User: The target is the molybdopterin synthase sulfur carrier subunit from a Chloroflexota bacterium, and the binder is an 89-residue minibinder.

Target: MRIKVRGFLTVREVLGGPKELTLEMNEATIAGLLRELSIQFGESFEKMFFDPESGVVNGQVAILVNGRHHSHLPDGLNTVLKDGDDVALFPPIAGG

Starting design: MNLSPEERRRREALRSLEQVIRDPRLARAVAPDFDEEDAEESREMIRLFRPVVEEFRRNPRGDADVAARMLAMLAAKIRIAREIARARQ

Backbone model:
């Protein structure tokens, strides 16, 4: 399946500069997508989206799937993505 | 319970931005970026954030600060763009 990924602000730079990229995956949750992006784009992405000590997704980022915040999806970060889904990623907000 | 001057300014800025998010015509007016690419990004962020903020207001989830954090992110981007615009005049 193909997932559309859009990085905003500093996320766009970490993803190499394009406004949008297409990620091909067999099966993925939102969390699985973030892990794949960490593998492809390295430590800069990983440090932004994951807590280095716990390894859990950084609570300060925003992740929208088809225009909805992941916390409003019934399965949250465990939401299974579908072919053609649009995932918008926003960086963490420092200071609260 | 009195707010600090900084917290009061933050809350006022967030209220103004919320009104802009709710009115698409105002959204174009508050993203005055020099770079067309930055202006387009700001407009798209406003478009994406509006229904999210509205949904959190109707159905708050466990993280009640999500809407405030998204509005603060957009406010910071707009403030930086205005500072750059003033510096170039």
């Amino acid at each position: 399946m193909r997932i559309k990924v859009r990085g905003f602000l500093t996320v766009r730079e970490v993803l190499g500069g394009p406004k949008e990229l297409t990620l091909e995956m067999n099966e993925a949750t939102i969390a699985g997508l973030l892990r794949e992006l960490s593998i492809q784009f390295g430590e800069s992405f990983e440090k932004m989206f994951f807590d280095p000590e716990s390894g859990v997704v950084n609570g300060q980022v925003a992740i929208l799937v088809n225009g909805r915040h992941h916390s409003h999806l019934p399965d949250g970060l465990n939401t299974v993505l579908k072919d053609g889904d649009d995932v918008a990623l926003f960086p963490p907000i420092a200071g609260g | 319970m009195n707010l600090s001057p900084e917290e009061r300014r933050r809350r006022e800025a967030l209220r103004s931005l919320e009104q802009v998010i709710r009115d698409p015509r105002l959204a174009r007016a508050v993203a005055p970026d020099f770079d067309e690419e930055d202006a387009e990004e700001s407009r798209e962020m406003i478009r994406l954030f509006r229904p999210v903020v509205e949904e959190f207001r109707r159905n708050p989830r466990g993280d009640a600060d999500v809407a405030a954090r998204m509005l603060a992110m957009l406010a910071a981007k707009i403030r930086i763009a205005r500072e750059i615009a003033r510096a170039r005049q």

How does the design sit?

Reply: All structures and binding outcomes here are computed, and none comes from an experiment. The binder lies against the target mainly through helices 3 and 4. Its M45, L48, F49, V52, M70 and M73 cover a hydrophobic patch formed by the target's F8, L9, L64, F90 and I93. Around it, binder E37, E40, E44 and E55 form salt bridges with target R12, K19, R6 and R68, respectively, while binder F56 rests against target H69 and H72.

User: With that as the template, what does S42I do? S42, in helix 3, has no lasting contact with the target.

Reply: It is predicted to improve binding, so I42 joins the template. Isoleucine makes no lasting contact either, so any benefit is probably indirect, perhaps through packing within the binder.

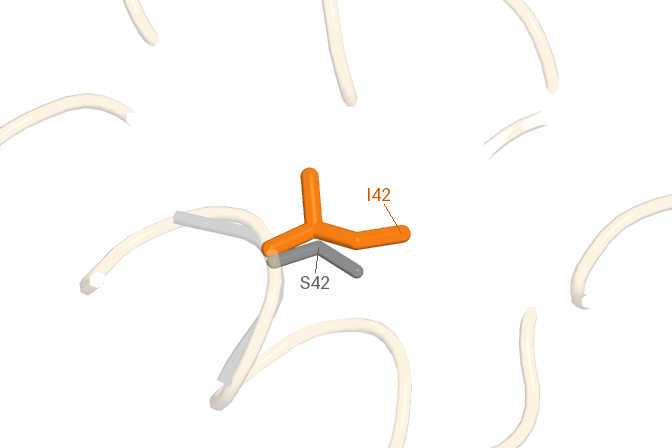
S42I, with no target residue near enough to draw; close-ups show the old side chain in gray, the new in orange and target residues in blue. Throughout, dashed lines are the polar contacts of just the one model drawn; the text counts only contacts that most of the models share.

User: What about L48F? L48, in helix 3, touches the target's F8.

Reply: Predicted affinity decreases, and L48 stays. Phenylalanine reaches target R6, L64 and A88 as well as F8, and binder E55 gains a hydrogen bond to target H72. Touching more need not mean fitting better: the ring may be too bulky here.

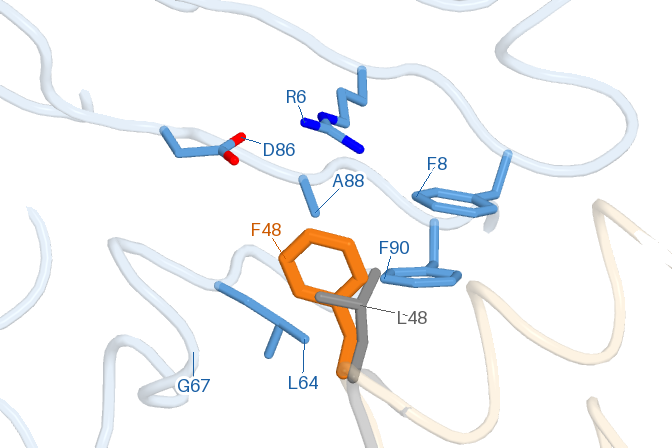
L48F among target R6, F8, L64 and A88.

User: And K77L? This helix 4 lysine lies against target L9.

Reply: The modelled interface improves, and L77 is carried forward. It has no steady target contact, but helix 1 now engages: binder L14 and L17 meet target L9, and binder R10 nears target R12. The E40 salt bridge to target K19 and the E41 hydrogen bond to the target's L9 backbone disappear. Removing a charge beside L9 may let helix 1 settle there.

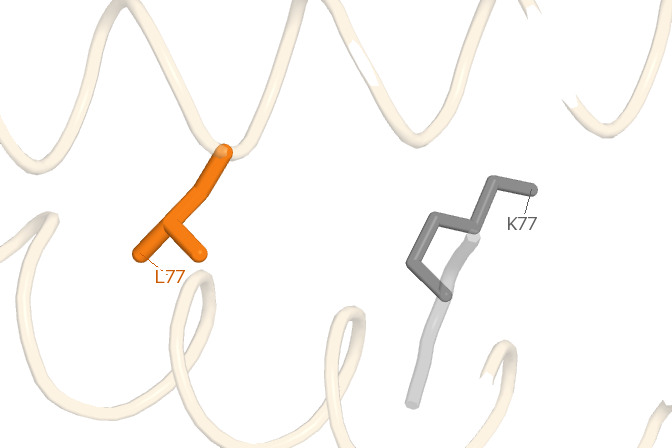
K77L, with the old binder laid onto the new pose and no target residue within drawing range.

User: How does P51A fare? P51 is in helix 3 and makes no steady target contact.

Reply: Predicted affinity increases, and the template takes A51. Alanine also stays clear of the target, and binder E18 loses its touch on target L9, so contacts don't explain the gain. Proline interrupts helical hydrogen bonding, so alanine may steady the helix.

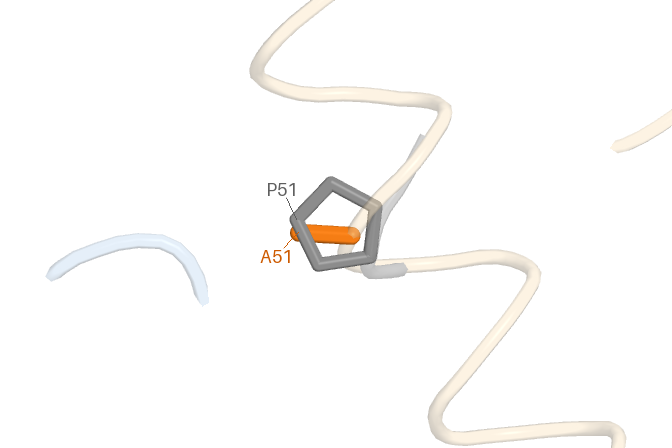
P51A, with no target residue close enough to show.

User: What happens with E18F? In the template, this helix 1 glutamate hydrogen-bonds to the backbone and side chain of target T10 and touches P91 and I93.

Reply: The change is predicted to impair binding and is dropped. The ring keeps P91 and I93 but loses T10. Binder R22 also loses its hydrogen bond to target P92, and binder E37 its current salt bridge to target K19. Nonpolar contact apparently cannot replace glutamate's hydrogen bonds.

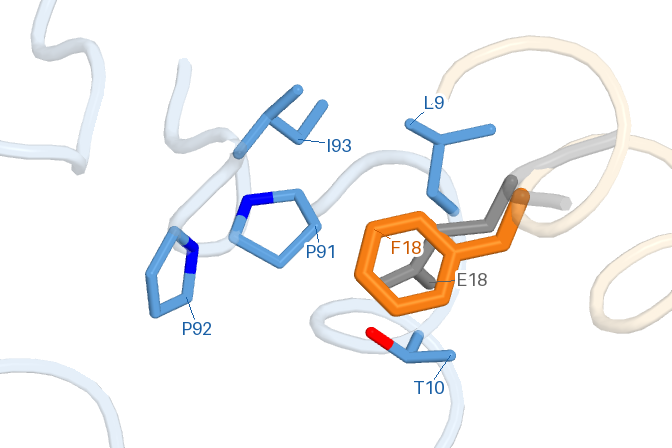
E18F beside target T10, P91 and I93.

User: And R22K? R22, in helix 1, hydrogen-bonds to the target's P92 backbone and leans on I93.

Reply: Predicted affinity is about the same, so the template keeps R22. Lysine only grazes I93 and lacks the hydrogen bond, while binder E41 and L48 pick up target F8 and L64, respectively. That bond seems dispensable, at least when a long, positive side chain remains.

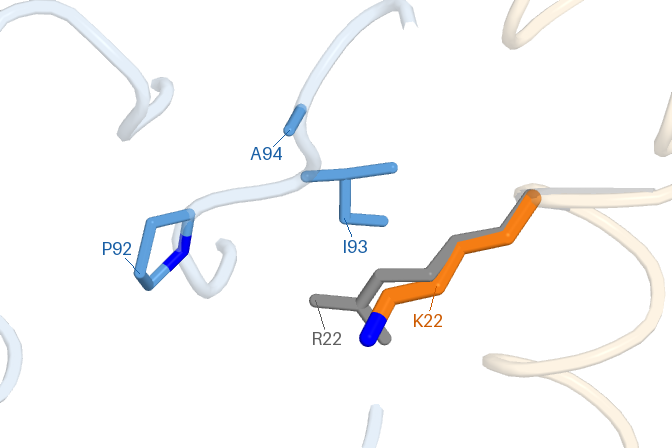
R22K near target P92, I93 and A94.

User: What does V66I do? V66, in helix 4, rests against target H69.

Reply: The modelled interface holds level, and V66 stays. Isoleucine meets the same histidine, so its extra carbon appears to add little.

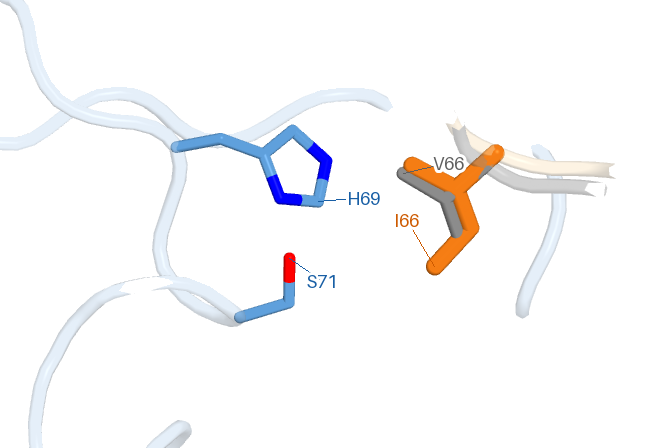
V66I with target H69 and S71.

User: What about L48E, at the leucine touching target F8?

Reply: Predicted affinity decreases sharply, and the change is discarded. No reliable pose emerges, so there are no new contacts to describe. A likely cause is the cost of burying a charge against the hydrophobic patch.

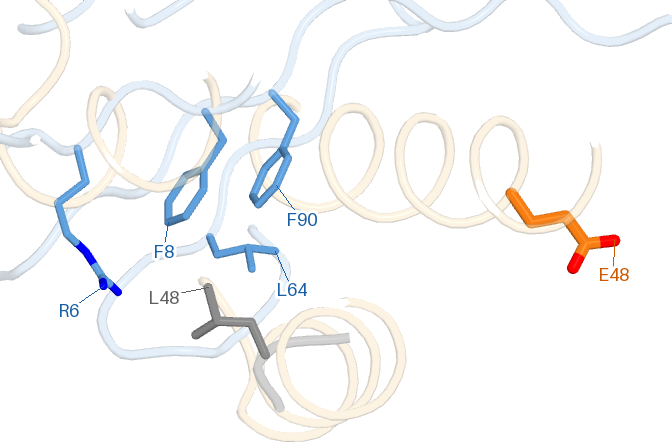
L48E laid onto the earlier design's pose, with target R6, F8, L64 and F90.

User: And L48Y, at that same F8 contact?

Reply: The modelled interface deteriorates, so L48 remains. Tyrosine touches target F8, L64, G67 and A88 and hydrogen-bonds to D86, while binder E37 loses its salt bridge to target K19. Taken together, the variants suggest this site suits a medium-sized, nonpolar side chain.

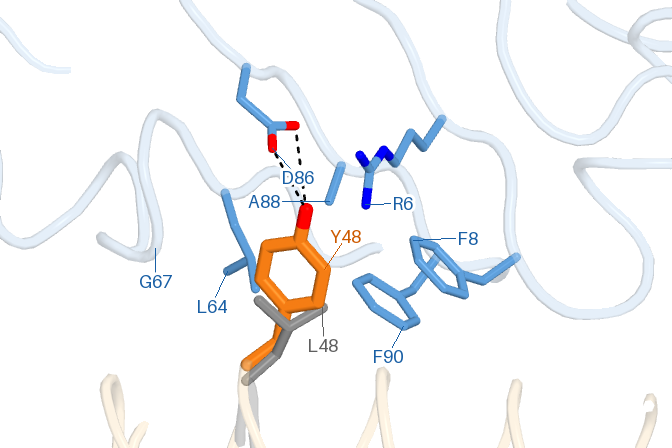
L48Y among target F8, L64, G67, D86 and A88.

User: How about V66F, replacing the valine against target H69?

Reply: It is predicted to impair binding and is not kept. Phenylalanine still touches H69, but binder M70 loses target A62 and H69. The ring may crowd out its neighbor one helical turn away.

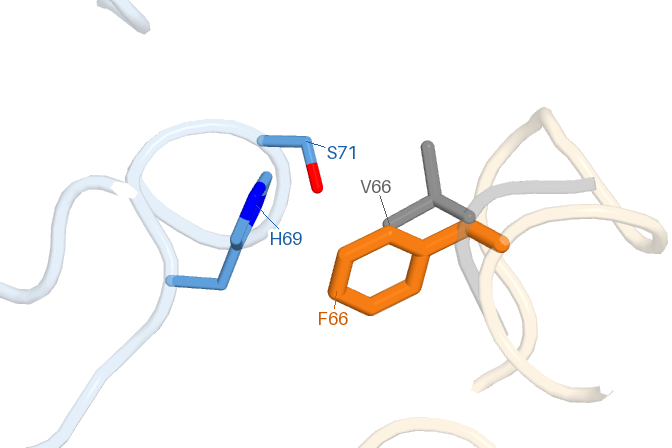
V66F with target H69 and S71.

User: What does R10H do? R10, in helix 1, sits close to the target's R12, a like charge.

Reply: Predicted affinity decreases steeply, so R10 stays. Histidine makes no steady target contact, binder I21 loses target I93, and binder R22 loses its bond to target P92. Relieving repulsion would ordinarily help, and the contacts leave the size of the drop unexplained. Arginine may help position helix 1.

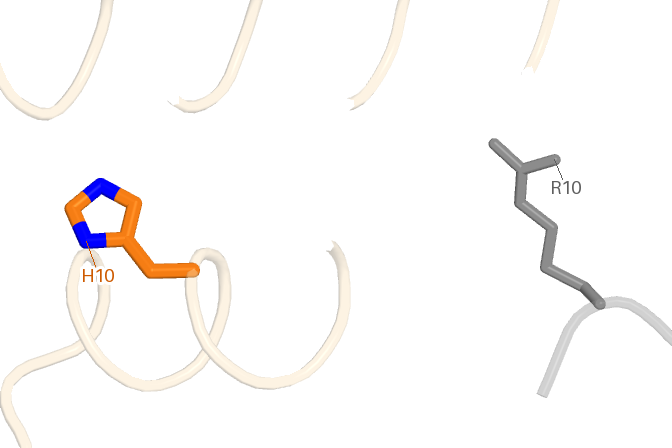
R10H, with the old binder laid onto the new pose and no target residue near enough to appear.

User: And R22F, at the arginine that meets target P92 and I93?

Reply: The modelled interface deteriorates greatly, and R22 is retained. Phenylalanine touches target A94 instead, and binder I21 loses target L9. Lysine also lacks the P92 bond yet is tolerated, so the likelier problem is trading a flexible, positive side chain for a rigid, nonpolar ring.

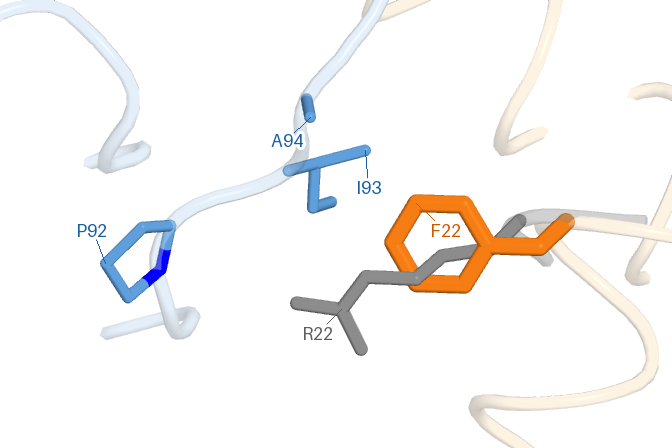
R22F near target P92, I93 and A94.

User: What about V66L, again at the contact with target H69?

Reply: Predicted binding is essentially unchanged, leaving V66 in place. Leucine keeps the H69 contact, although binder M70 loses its own. This position seems to accept aliphatic side chains more readily than an aromatic ring.

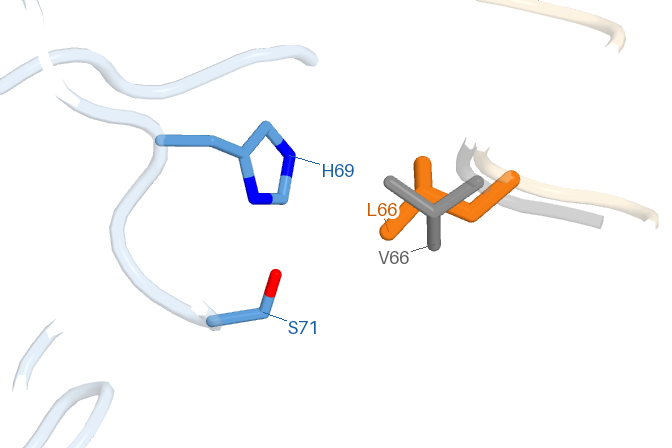
V66L with target H69 and S71.

User: How does E37I fare? In the template, E37 of helix 3 forms a salt bridge with target K19.

Reply: Predicted affinity stays about level, and the change is not adopted. Isoleucine has no lasting target contact, and the pose shifts. Binder E7 and R10 now touch target E13 and L9, respectively, while binder R11 loses E13 and binder L14 loses L9. The new contacts may offset the lost ones.

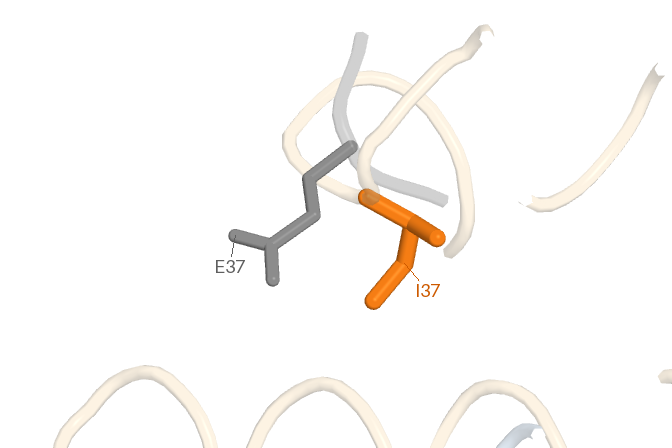
E37I, with the old binder laid onto the new pose and no target residue close enough to draw.

User: And L17M? L17, in helix 1, lies against target L9.

Reply: This is predicted to improve binding, and M17 enters the template. Methionine touches the same L9, so no new partner explains the gain. Its flexible, unbranched chain may fit around that leucine more closely.

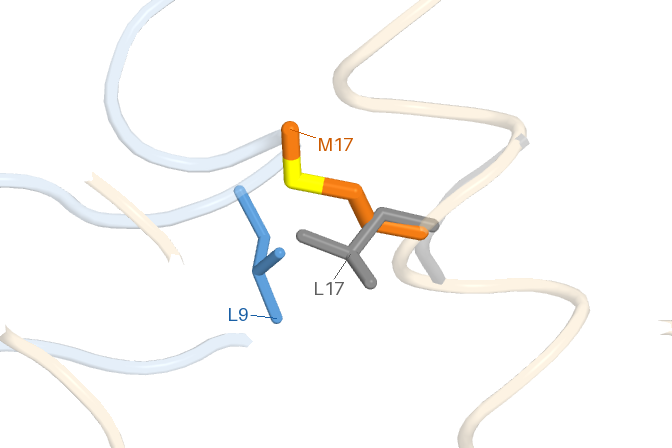
L17M beside target L9.

User: What happens with E55D? E55, in helix 3, forms a salt bridge with target R68 and touches H72.

Reply: The modelled interface is much the same, so E55 stays. Aspartate keeps the salt bridge and hydrogen-bonds to H72, which suggests either acid can serve here.

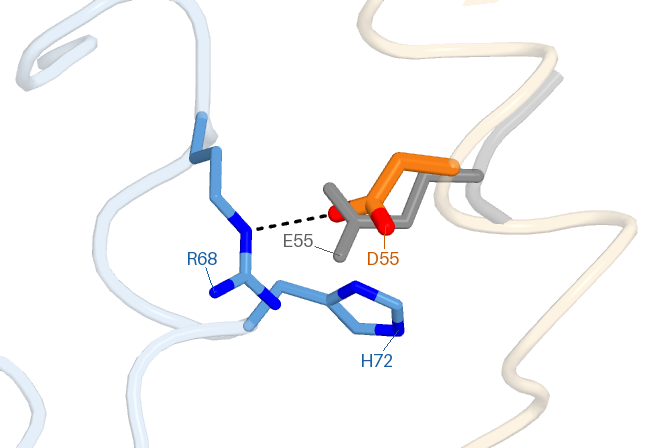
E55D with target R68 and H72.

User: What about E41K? E41, in helix 3, now forms a salt bridge with target R12.

Reply: It is predicted to impair binding severely and is set aside. The complex has no dependable pose. Reversing the charge probably turns attraction to R12 into repulsion.

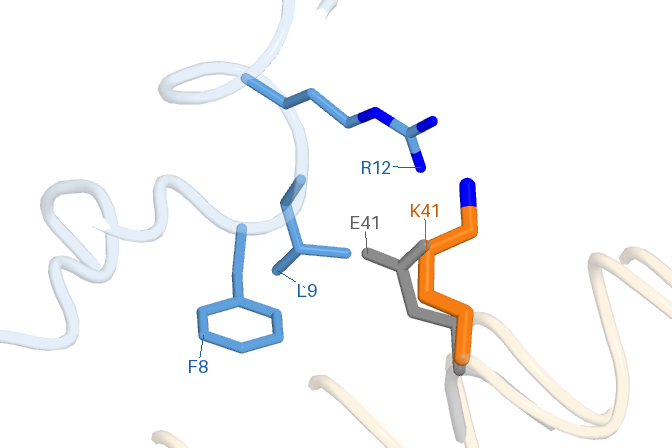
E41K near target F8, L9 and R12.

User: And E18G, at the glutamate that hydrogen-bonds to target T10 and touches P91 and I93?

Reply: Predicted affinity decreases greatly, so E18 remains. Glycine has no steady target contact. Along helix 1, R11 and R15 lose target E13, and L14 loses target R12. Like phenylalanine, glycine gives up the T10 bonds, but it also removes the packing and may loosen the helix.

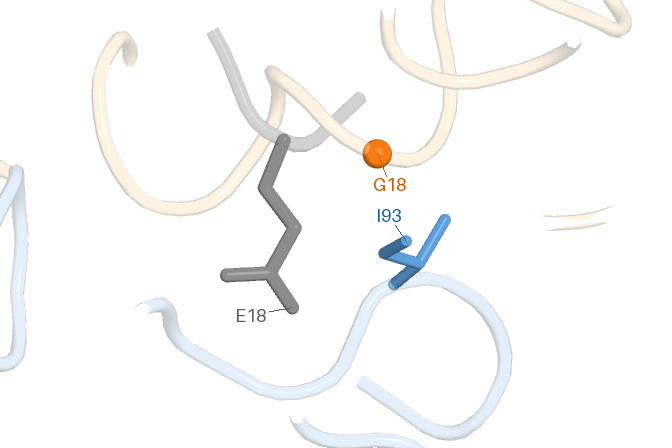
E18G, with the old binder laid onto the new pose and target I93 drawn.

User: Which design is best overall?

Reply: The one carrying S42I+K77L+P51A+L17M. Its predicted binding is far better than the starting design's, and its interface is modelled with confidence. Of these positions, only M17 steadily touches the target.

Final design: MNLSPEERRRREALRSMEQVIRDPRLARAVAPDFDEEDAEEIREMIRLFRAVVEEFRRNPRGDADVAARMLAMLAALIRIAREIARARQ

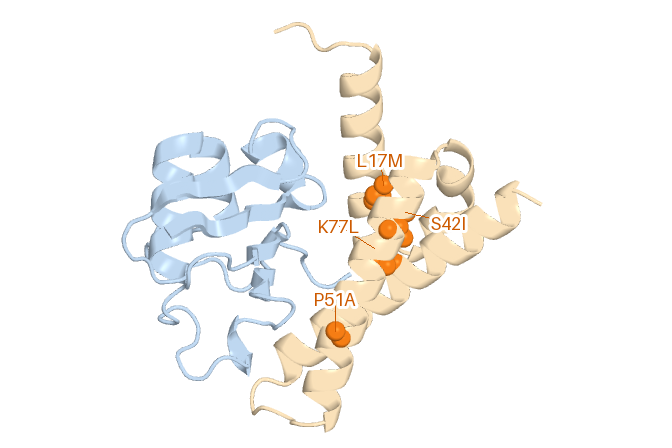
The whole final complex, with the target pale blue, the binder pale orange and side chains that differ from the start as orange spheres.

User: So what does this target want from a binder?

Reply: The predictions favor nonpolar cover for its hydrophobic patch. Binder M17, L14 and I21 meet target L9, while binder M45, L48, F49 and V52 cover target F8, F90 and L64, though of these only positions 17 and 48 are varied. Methionine is preferred at 17, leucine at 48, and an aliphatic residue at 66, against target H69.

Around the patch, they favor binder E18 for hydrogen bonds to target T10, E41 opposite target R12, and either acid at 55 opposite target R68. Binder position 22 suits arginine or lysine, and position 10 arginine over histidine. Away from direct contact, binder I42, A51 and L77 are favored, possibly for shaping the helices.

The predictions argue against aromatic rings at binder positions 18, 22, 48 and 66, glycine at 18, a negative charge at 48 and a positive charge at 41.